# Binding the L30–Y59 face of a sporulation protein with a nanobody

## The chemical problem

The target is a sporulation protein from *Lachnotalea* sp. AF33-28, possibly one domain of it. The face in question puts leucine and isoleucine side chains next to histidine, tyrosine, asparagine and threonine, with an acidic loop close by. A binder has to cover the greasy parts without stranding the polar ones, and it has to answer the negative charge. The binder here is a nanobody, a single antibody domain that reaches its target mainly through three loops, CDR1 to CDR3.

Every structure and every outcome below was computed; nothing was measured.

Target sequence: MIKGGAALFDAVQIYMNGNQSLYIENYKGLIHYTDQLIRIQAKKYKISVVGQELNIAAYTNEEMQITGFITDIRFEY

Starting nanobody: QVQLVESGGGLVQAGGSLRLSCAASGSIPSDYGVGWYRQAPGKQRELVAAINSRGNAIYADSVKGRFTLSRDNAKNTVYLQMNSLKPEDTAVYYCNVLELPDYWGQGTQVTVSS

Numbering runs sequentially along each chain and does not follow an antibody scheme.

In the starting model, binder Y32 (CDR1) packed on target H32, and binder L100 (CDR3) on target I31. In CDR2, N52 packed on target Y33, I58 on target I56 and Y59, and R54 formed a salt bridge with target D35. Framework residue L47 covered target L30 and Y59, while D61 and K64 hydrogen-bonded to the target backbone. Each round below combined several substitutions in the current parent sequence, so credit or blame is usually shared.

## CDR1, I58 and the target strand

Round 1 combined G33D (CDR1), I58F (CDR2) and L98F (CDR3), and predicted affinity fell. The parent sequence stayed as it was. I58 had packed on target I56 and Y59, while G33 and L98 made only slight contact with the strand from L30 to Y33. The variant could not be placed with any assurance, so its new contacts are unknown. One possible reason is size: phenylalanine is bulkier than the isoleucine it replaced at 58.

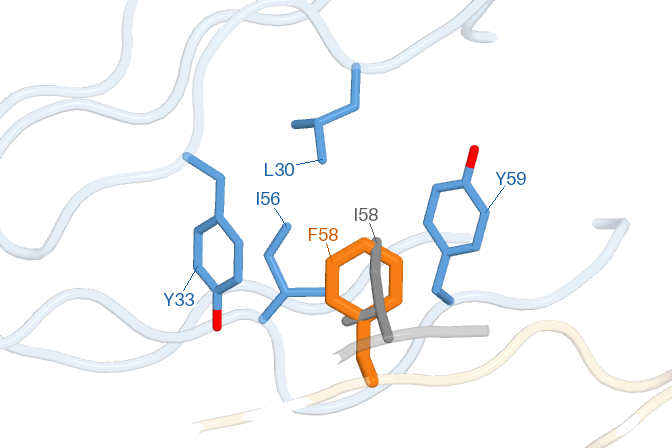
I58F in close-up, with the old side chain in gray, the new one in orange and target residues L30, Y33, I56 and Y59 in blue. In every panel, a dashed line is a polar contact in that particular model; some don't hold up in repeat predictions, and the text doesn't count them.

Round 2 brought Y32K and G33R in CDR1 together with Y59R in CDR2. It was predicted to weaken binding severely, and none of the three was kept. Binder Y32 had packed on target H32; G33 and binder Y59 had only grazed target Y33 and Y59 respectively. No reliable pose came back. All three substitutions add positive charge, which probably serves the aromatic contact at H32 poorly.

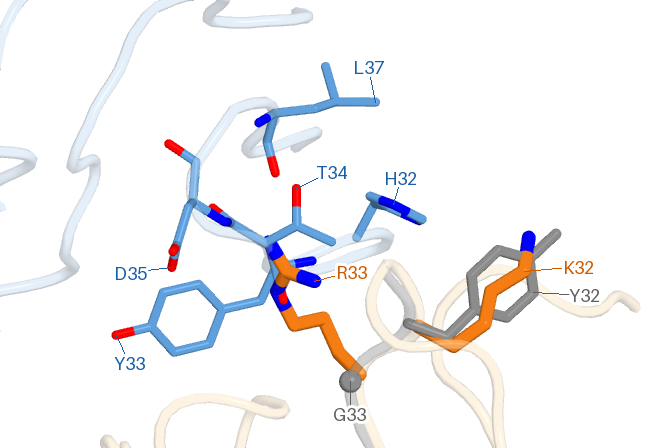
G33R and Y32K, laid onto the earlier design's pose, near target H32, Y33, T34, D35 and L37.

## The greasy contacts of CDR2 and CDR3

Round 3 tried N52V and I58T in CDR2 with L100V in CDR3. Predicted affinity fell a long way, and the parent sequence was retained. Before the change, N52 packed on target Y33, I58 on I56 and Y59, and L100 on I31. The model gave no trustworthy arrangement for the variant. Threonine is more polar than isoleucine, so it may have been a weaker partner for target I56, but the round cannot separate the three effects.

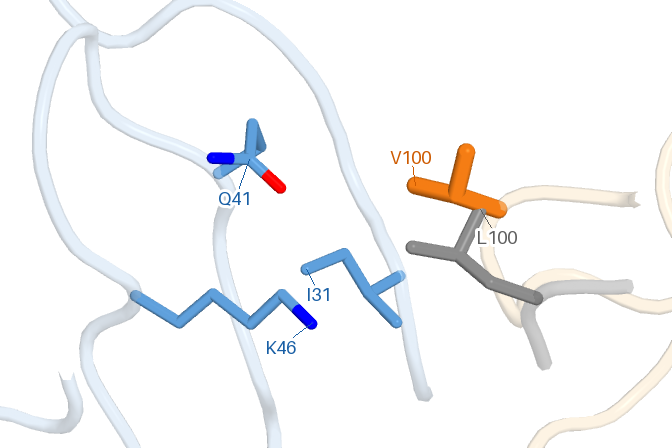
L100V, laid onto the earlier design's pose, near target I31, Q41 and K46.

Round 4 paired G33R with Y59I and L98R, and a large drop in predicted affinity followed. The parent sequence did not change. All three original residues had touched the target only lightly, L98 along L30 to Y33. The new placement was too uncertain to read. The likeliest difficulty is arginine 98, which brings a charge to a stretch that includes greasy L30 and I31.

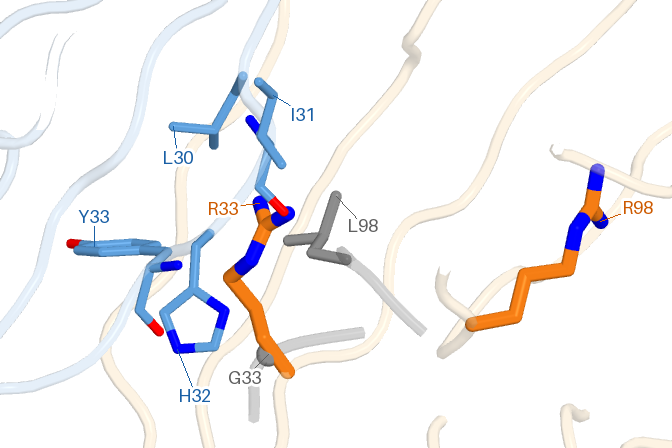
L98R and G33R, laid onto the earlier design's pose, near target L30, I31, H32 and Y33.

Round 5 joined D31E (CDR1), Y59W (CDR2) and L100G (CDR3); the combination was predicted to weaken binding, and it was dropped. D31 had brushed target H32 and T34, and binder Y59 had brushed target Y59. L100 had the firmest contact of the three, on target I31. The new pose was not dependable. Glycine has no side chain with which to cover I31, which may account for part of the fall.

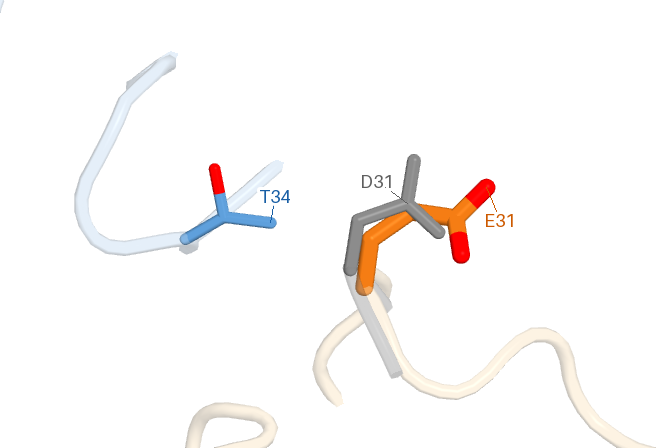
D31E in close-up, with target T34.

Round 6 put I58L alongside L98F and L100G. Predicted affinity fell steeply, leaving the parent sequence in place. I58 had packed on target I56 and Y59 and L100 on I31, with L98 lightly touching the strand. Again no confident structure emerged. Leucine at 58 and phenylalanine at 98 both stay greasy, so the missing side chain at 100 is the plainest chemical change, though nothing here isolates it.

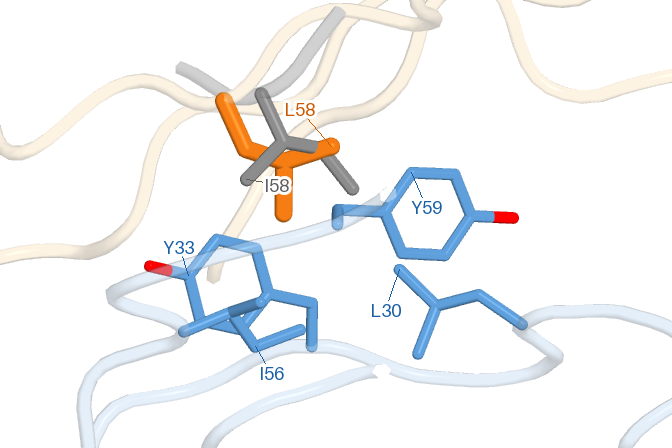
I58L in close-up, with target L30, Y33, I56 and Y59.

## Positions 56 and 98

Round 7 introduced P29S (CDR1), N56K (CDR2) and L98Y (CDR3). Predicted affinity rose, and all three were carried into the parent sequence. Y98 now packed on target I31, H32 and Y33, where L98 had made only light contact, and its backbone hydrogen-bonded to H32. K56 packed on target N55, and its backbone hydrogen-bonded to Y33. Nearby, N52 gained hydrogen bonds to N55 and to the backbone of L54. The larger aromatic side chain at 98 probably helped to cover the strand. Residue 29 touched nothing steadily in either form.

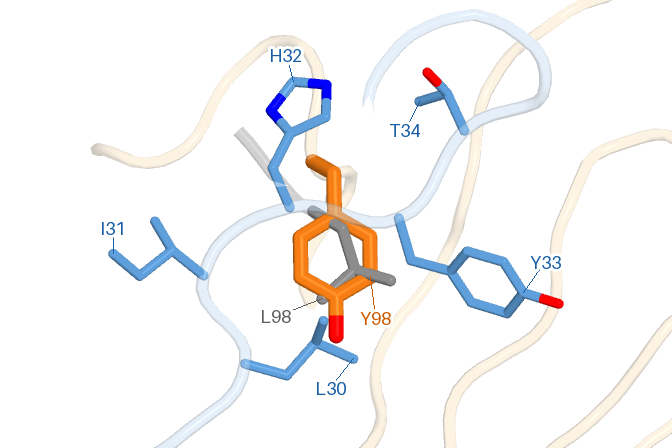
L98Y, with the old binder laid onto the new pose, near target L30, I31, H32, Y33 and T34.

Round 8 made two substitutions, G33S in CDR1 and K56N in CDR2, the second restoring the original asparagine. The pair was predicted to strengthen binding, and both entered the parent sequence. S33 touched target Y33 and T34 as lightly as glycine had. N56 kept its packing on target N55 and hydrogen-bonded to Y33, although N52 lost its bond to the L54 backbone. A neutral amide may suit these polar neighbors better than a charged lysine, but the contribution of S33 cannot be separated.

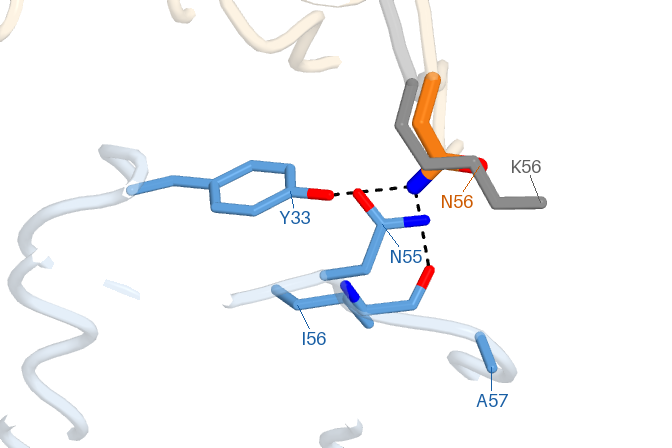
K56N in close-up, with target Y33, N55, I56 and A57.

Round 9 combined S33Y (CDR1), N56F (CDR2) and P101T (CDR3), and predicted affinity fell sharply. The parent sequence was unchanged. Y33 of the binder did gain packing on target H32 and Y33. F56, however, lost the hydrogen bond to target Y33 and kept only slight contact with N55. Hydrogen bonds from N52 and R54 to target N55, and from S53 to D35, also disappeared. Phenylalanine's side chain cannot form the hydrogen bond asparagine had made, a likely part of the cost. Position 101 had no steady contact before or after.

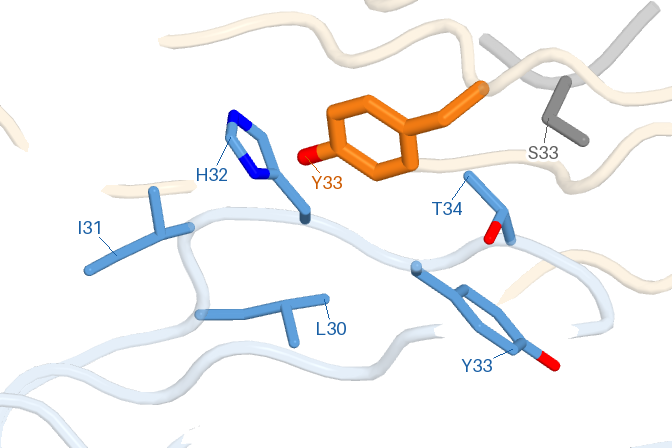
S33Y in close-up, with target L30, I31, H32, Y33 and T34.

Round 10 tested N56Q in CDR2 with P101Y in CDR3. It was predicted to weaken binding by a wide margin, and neither residue was retained. Q56 lost the hydrogen bond to target Y33 and barely reached N55. The same bonds from N52, S53 and R54 went as well, despite a new one from S33 to the backbone of Y33. Residue 101 again stayed clear of the target. Glutamine has the same amide on a longer side chain, so length seems to matter here, with the caveat that P101Y came along.

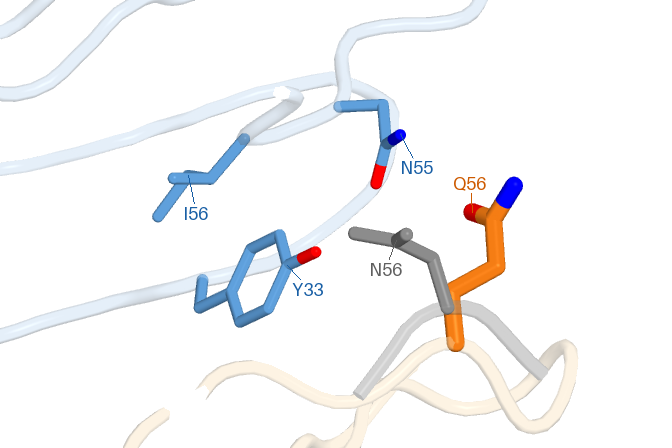
N56Q in close-up, with target Y33, N55 and I56.

## The CDR2 surface and the strand at L30

Round 11 changed three CDR2 residues, A50W, N52V and I58L, and predicted affinity dropped heavily. All were discarded. N52 had packed on target Y33 and hydrogen-bonded to Y33 and N55; I58 had packed on I56 and Y59; A50 had only skimmed L30 and Y33. The variant's pose was too doubtful to interpret. Valine cannot replace the side-chain hydrogen bonds of N52, which is one plausible reason among several.

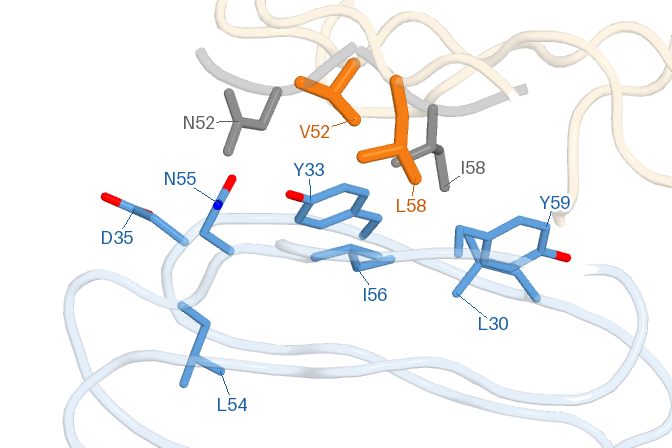
I58L and N52V in close-up, with target L30, Y33, D35, L54, N55, I56 and Y59.

Round 12 joined N56G (CDR2) with Y98N and P101V (CDR3). The predicted loss of affinity was large, and the parent sequence stood. N56 had supplied a hydrogen bond to target Y33 and packing on N55, while Y98 had covered I31, H32 and Y33. No firm placement was obtained. Glycine removes the whole side chain at 56, and asparagine at 98 is smaller and more polar than tyrosine; either could have contributed.

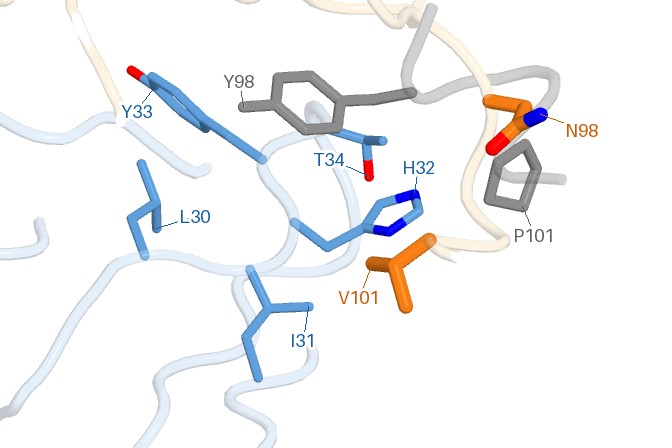
Y98N and P101V in close-up, with target L30, I31, H32, Y33 and T34.

Round 13 brought in V34M (CDR1), Y98L and L100Y (both CDR3). It was predicted to strengthen binding, and all three joined the parent sequence, returning position 98 to leucine. L98 packed on target L30 and I31, giving up the tyrosine's contacts with H32 and Y33. D31 now packed on T34 and hydrogen-bonded to the backbone of D35, even though the two acids sit close together. Some contacts were lost, including those of L47 with Y59 and S53 with D35. Leucine is a natural greasy match for L30 and I31. Neither M34 nor Y100 touched the target steadily, so the contacts do not show what they added.

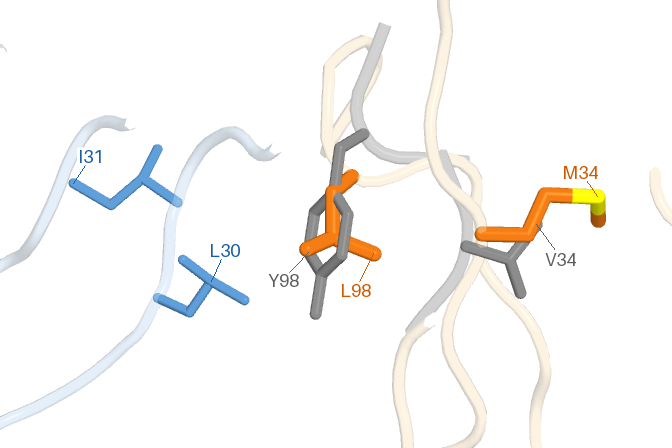
Y98L and V34M, with the old binder laid onto the new pose, near target L30 and I31.

## CDR1 and the polar contacts of CDR2

Round 14 altered two neighbors in CDR1, Y32T and S33L, and predicted affinity fell far below the parent's. Neither was kept. By this stage Y32 only grazed target T34, whereas S33 packed on target Y33. The variant had no pose worth reading. Leucine is much larger and greasier than serine and may have been hard to accommodate there, but Y32T could share the blame.

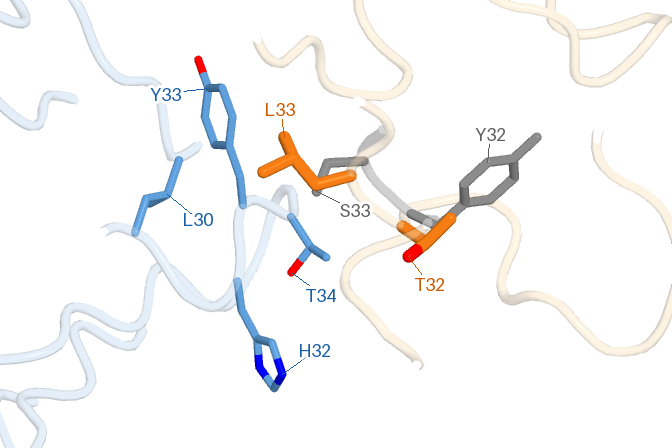
S33L and Y32T, laid onto the earlier design's pose, near target L30, H32, Y33 and T34.

Round 15 united Y32M and S33V in CDR1 with N56G in CDR2. Binding was predicted to weaken greatly, so the parent sequence remained. N56 had been well connected, with hydrogen bonds to target Y33, N55 and the backbone of I56, as well as packing on N55. The model was not sure enough of the new pose to show what replaced them. Glycine has no side chain to make those bonds, which is the simplest partial explanation.

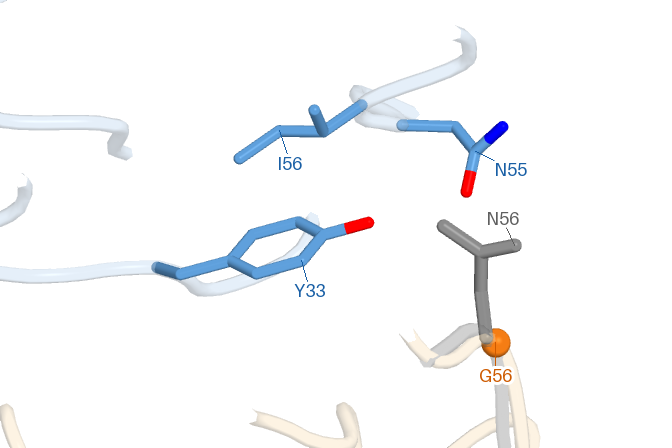
N56G in close-up, with target Y33, N55 and I56.

Round 16 placed D31E in CDR1 with N52D and N56K in CDR2. Predicted affinity fell by a large amount, and none of the substitutions was adopted. D31 had packed on target T34 and D35, N52 had bonded to Y33 and N55, and N56 had held its three hydrogen bonds. No settled structure was returned. N52D exchanges a neutral amide for a negative charge on a face that already carries acids, a probable handicap, though not one this round isolates.

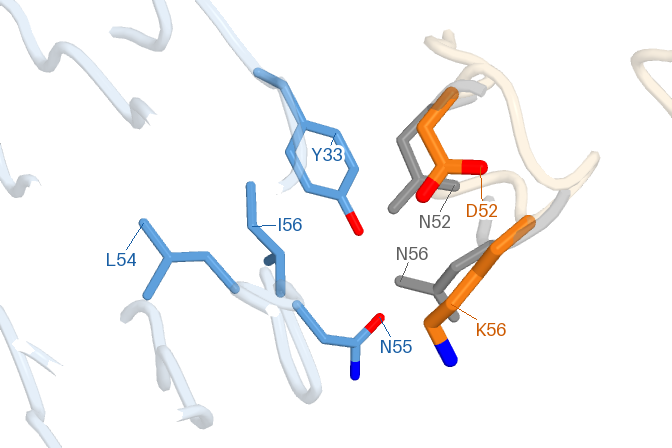
N56K and N52D in close-up, with target Y33, L54, N55 and I56.

Round 17 changed R54H, N56Y and I58Q, all in CDR2, and a severe loss of predicted affinity resulted. The parent sequence was kept. R54 had formed a salt bridge with target D35 and a hydrogen bond to the backbone of L54, N56 had bonded to Y33, N55 and I56, and I58 had packed on I56 and Y59. The variant's placement was unconvincing. Histidine is shorter than arginine and mostly uncharged at neutral pH, so the salt bridge was probably weakened.

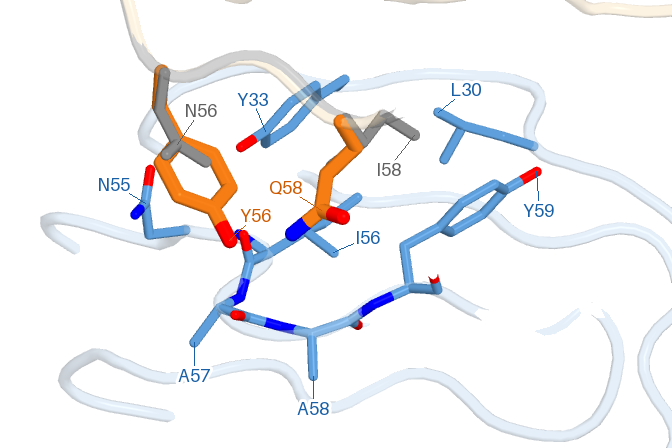
I58Q and N56Y, laid onto the earlier design's pose, near target L30, Y33, N55, I56, A57, A58 and Y59.

## The assembled interface

The parent sequence left after round 17 is the overall best, with predicted affinity far above the start. It differs from the starting nanobody by P29S, G33S, V34M and L100Y; positions 56 and 98 ended with their original residues.

Final nanobody: QVQLVESGGGLVQAGGSLRLSCAASGSISSDYSMGWYRQAPGKQRELVAAINSRGNAIYADSVKGRFTLSRDNAKNTVYLQMNSLKPEDTAVYYCNVLEYPDYWGQGTQVTVSS

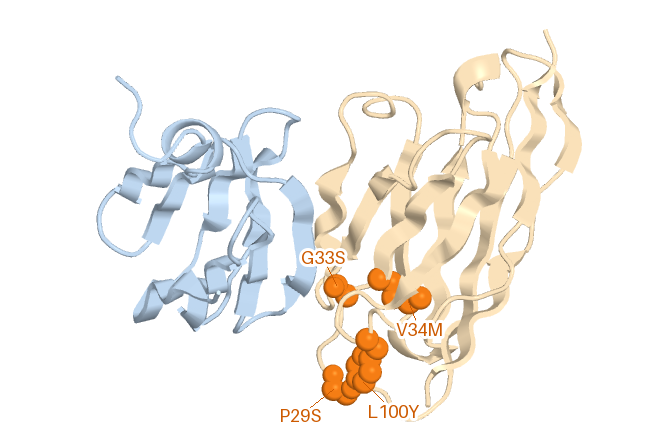
The whole final complex, with the target in pale blue, the binder in pale orange and the side chains that differ from the start as orange spheres.

## What this target wants from a binder

The predictions favor a greasy side chain at binder position 98 to cover target L30 and I31. Leucine and tyrosine each appeared there in a round that improved; arginine and asparagine appeared only in rounds that fell, and so did phenylalanine, so greasiness alone may not be enough. Isoleucine at 58 looks well matched to I56 and Y59. Phenylalanine, leucine, threonine and glutamine there all came with losses, though always in company.

The polar center calls for short amides. N56 and N52 together reach target Y33 and N55. At 56, glutamine, glycine, phenylalanine and tyrosine all accompanied large losses, and glutamine's is the most telling because its partner substitution touched nothing. Lysine is less clear, having been present in one round that rose and one that fell. Valine or aspartate at 52 is best avoided.

Near the acidic loop, the predictions favor keeping R54 for its salt bridge with D35, although it was varied only once. D31 is also worth keeping: glutamate replaced it in two rounds, and both fell. At 33, beside target Y33, small serine is favored over aspartate, arginine, tyrosine, leucine or valine.

Framework residues L47, D61 and K64 also touch the target but were never varied, so their value rests on modelled contacts alone. The benefit that came with S29, M34 and Y100 has no explanation in those contacts, and it should be treated as an open question rather than a rule.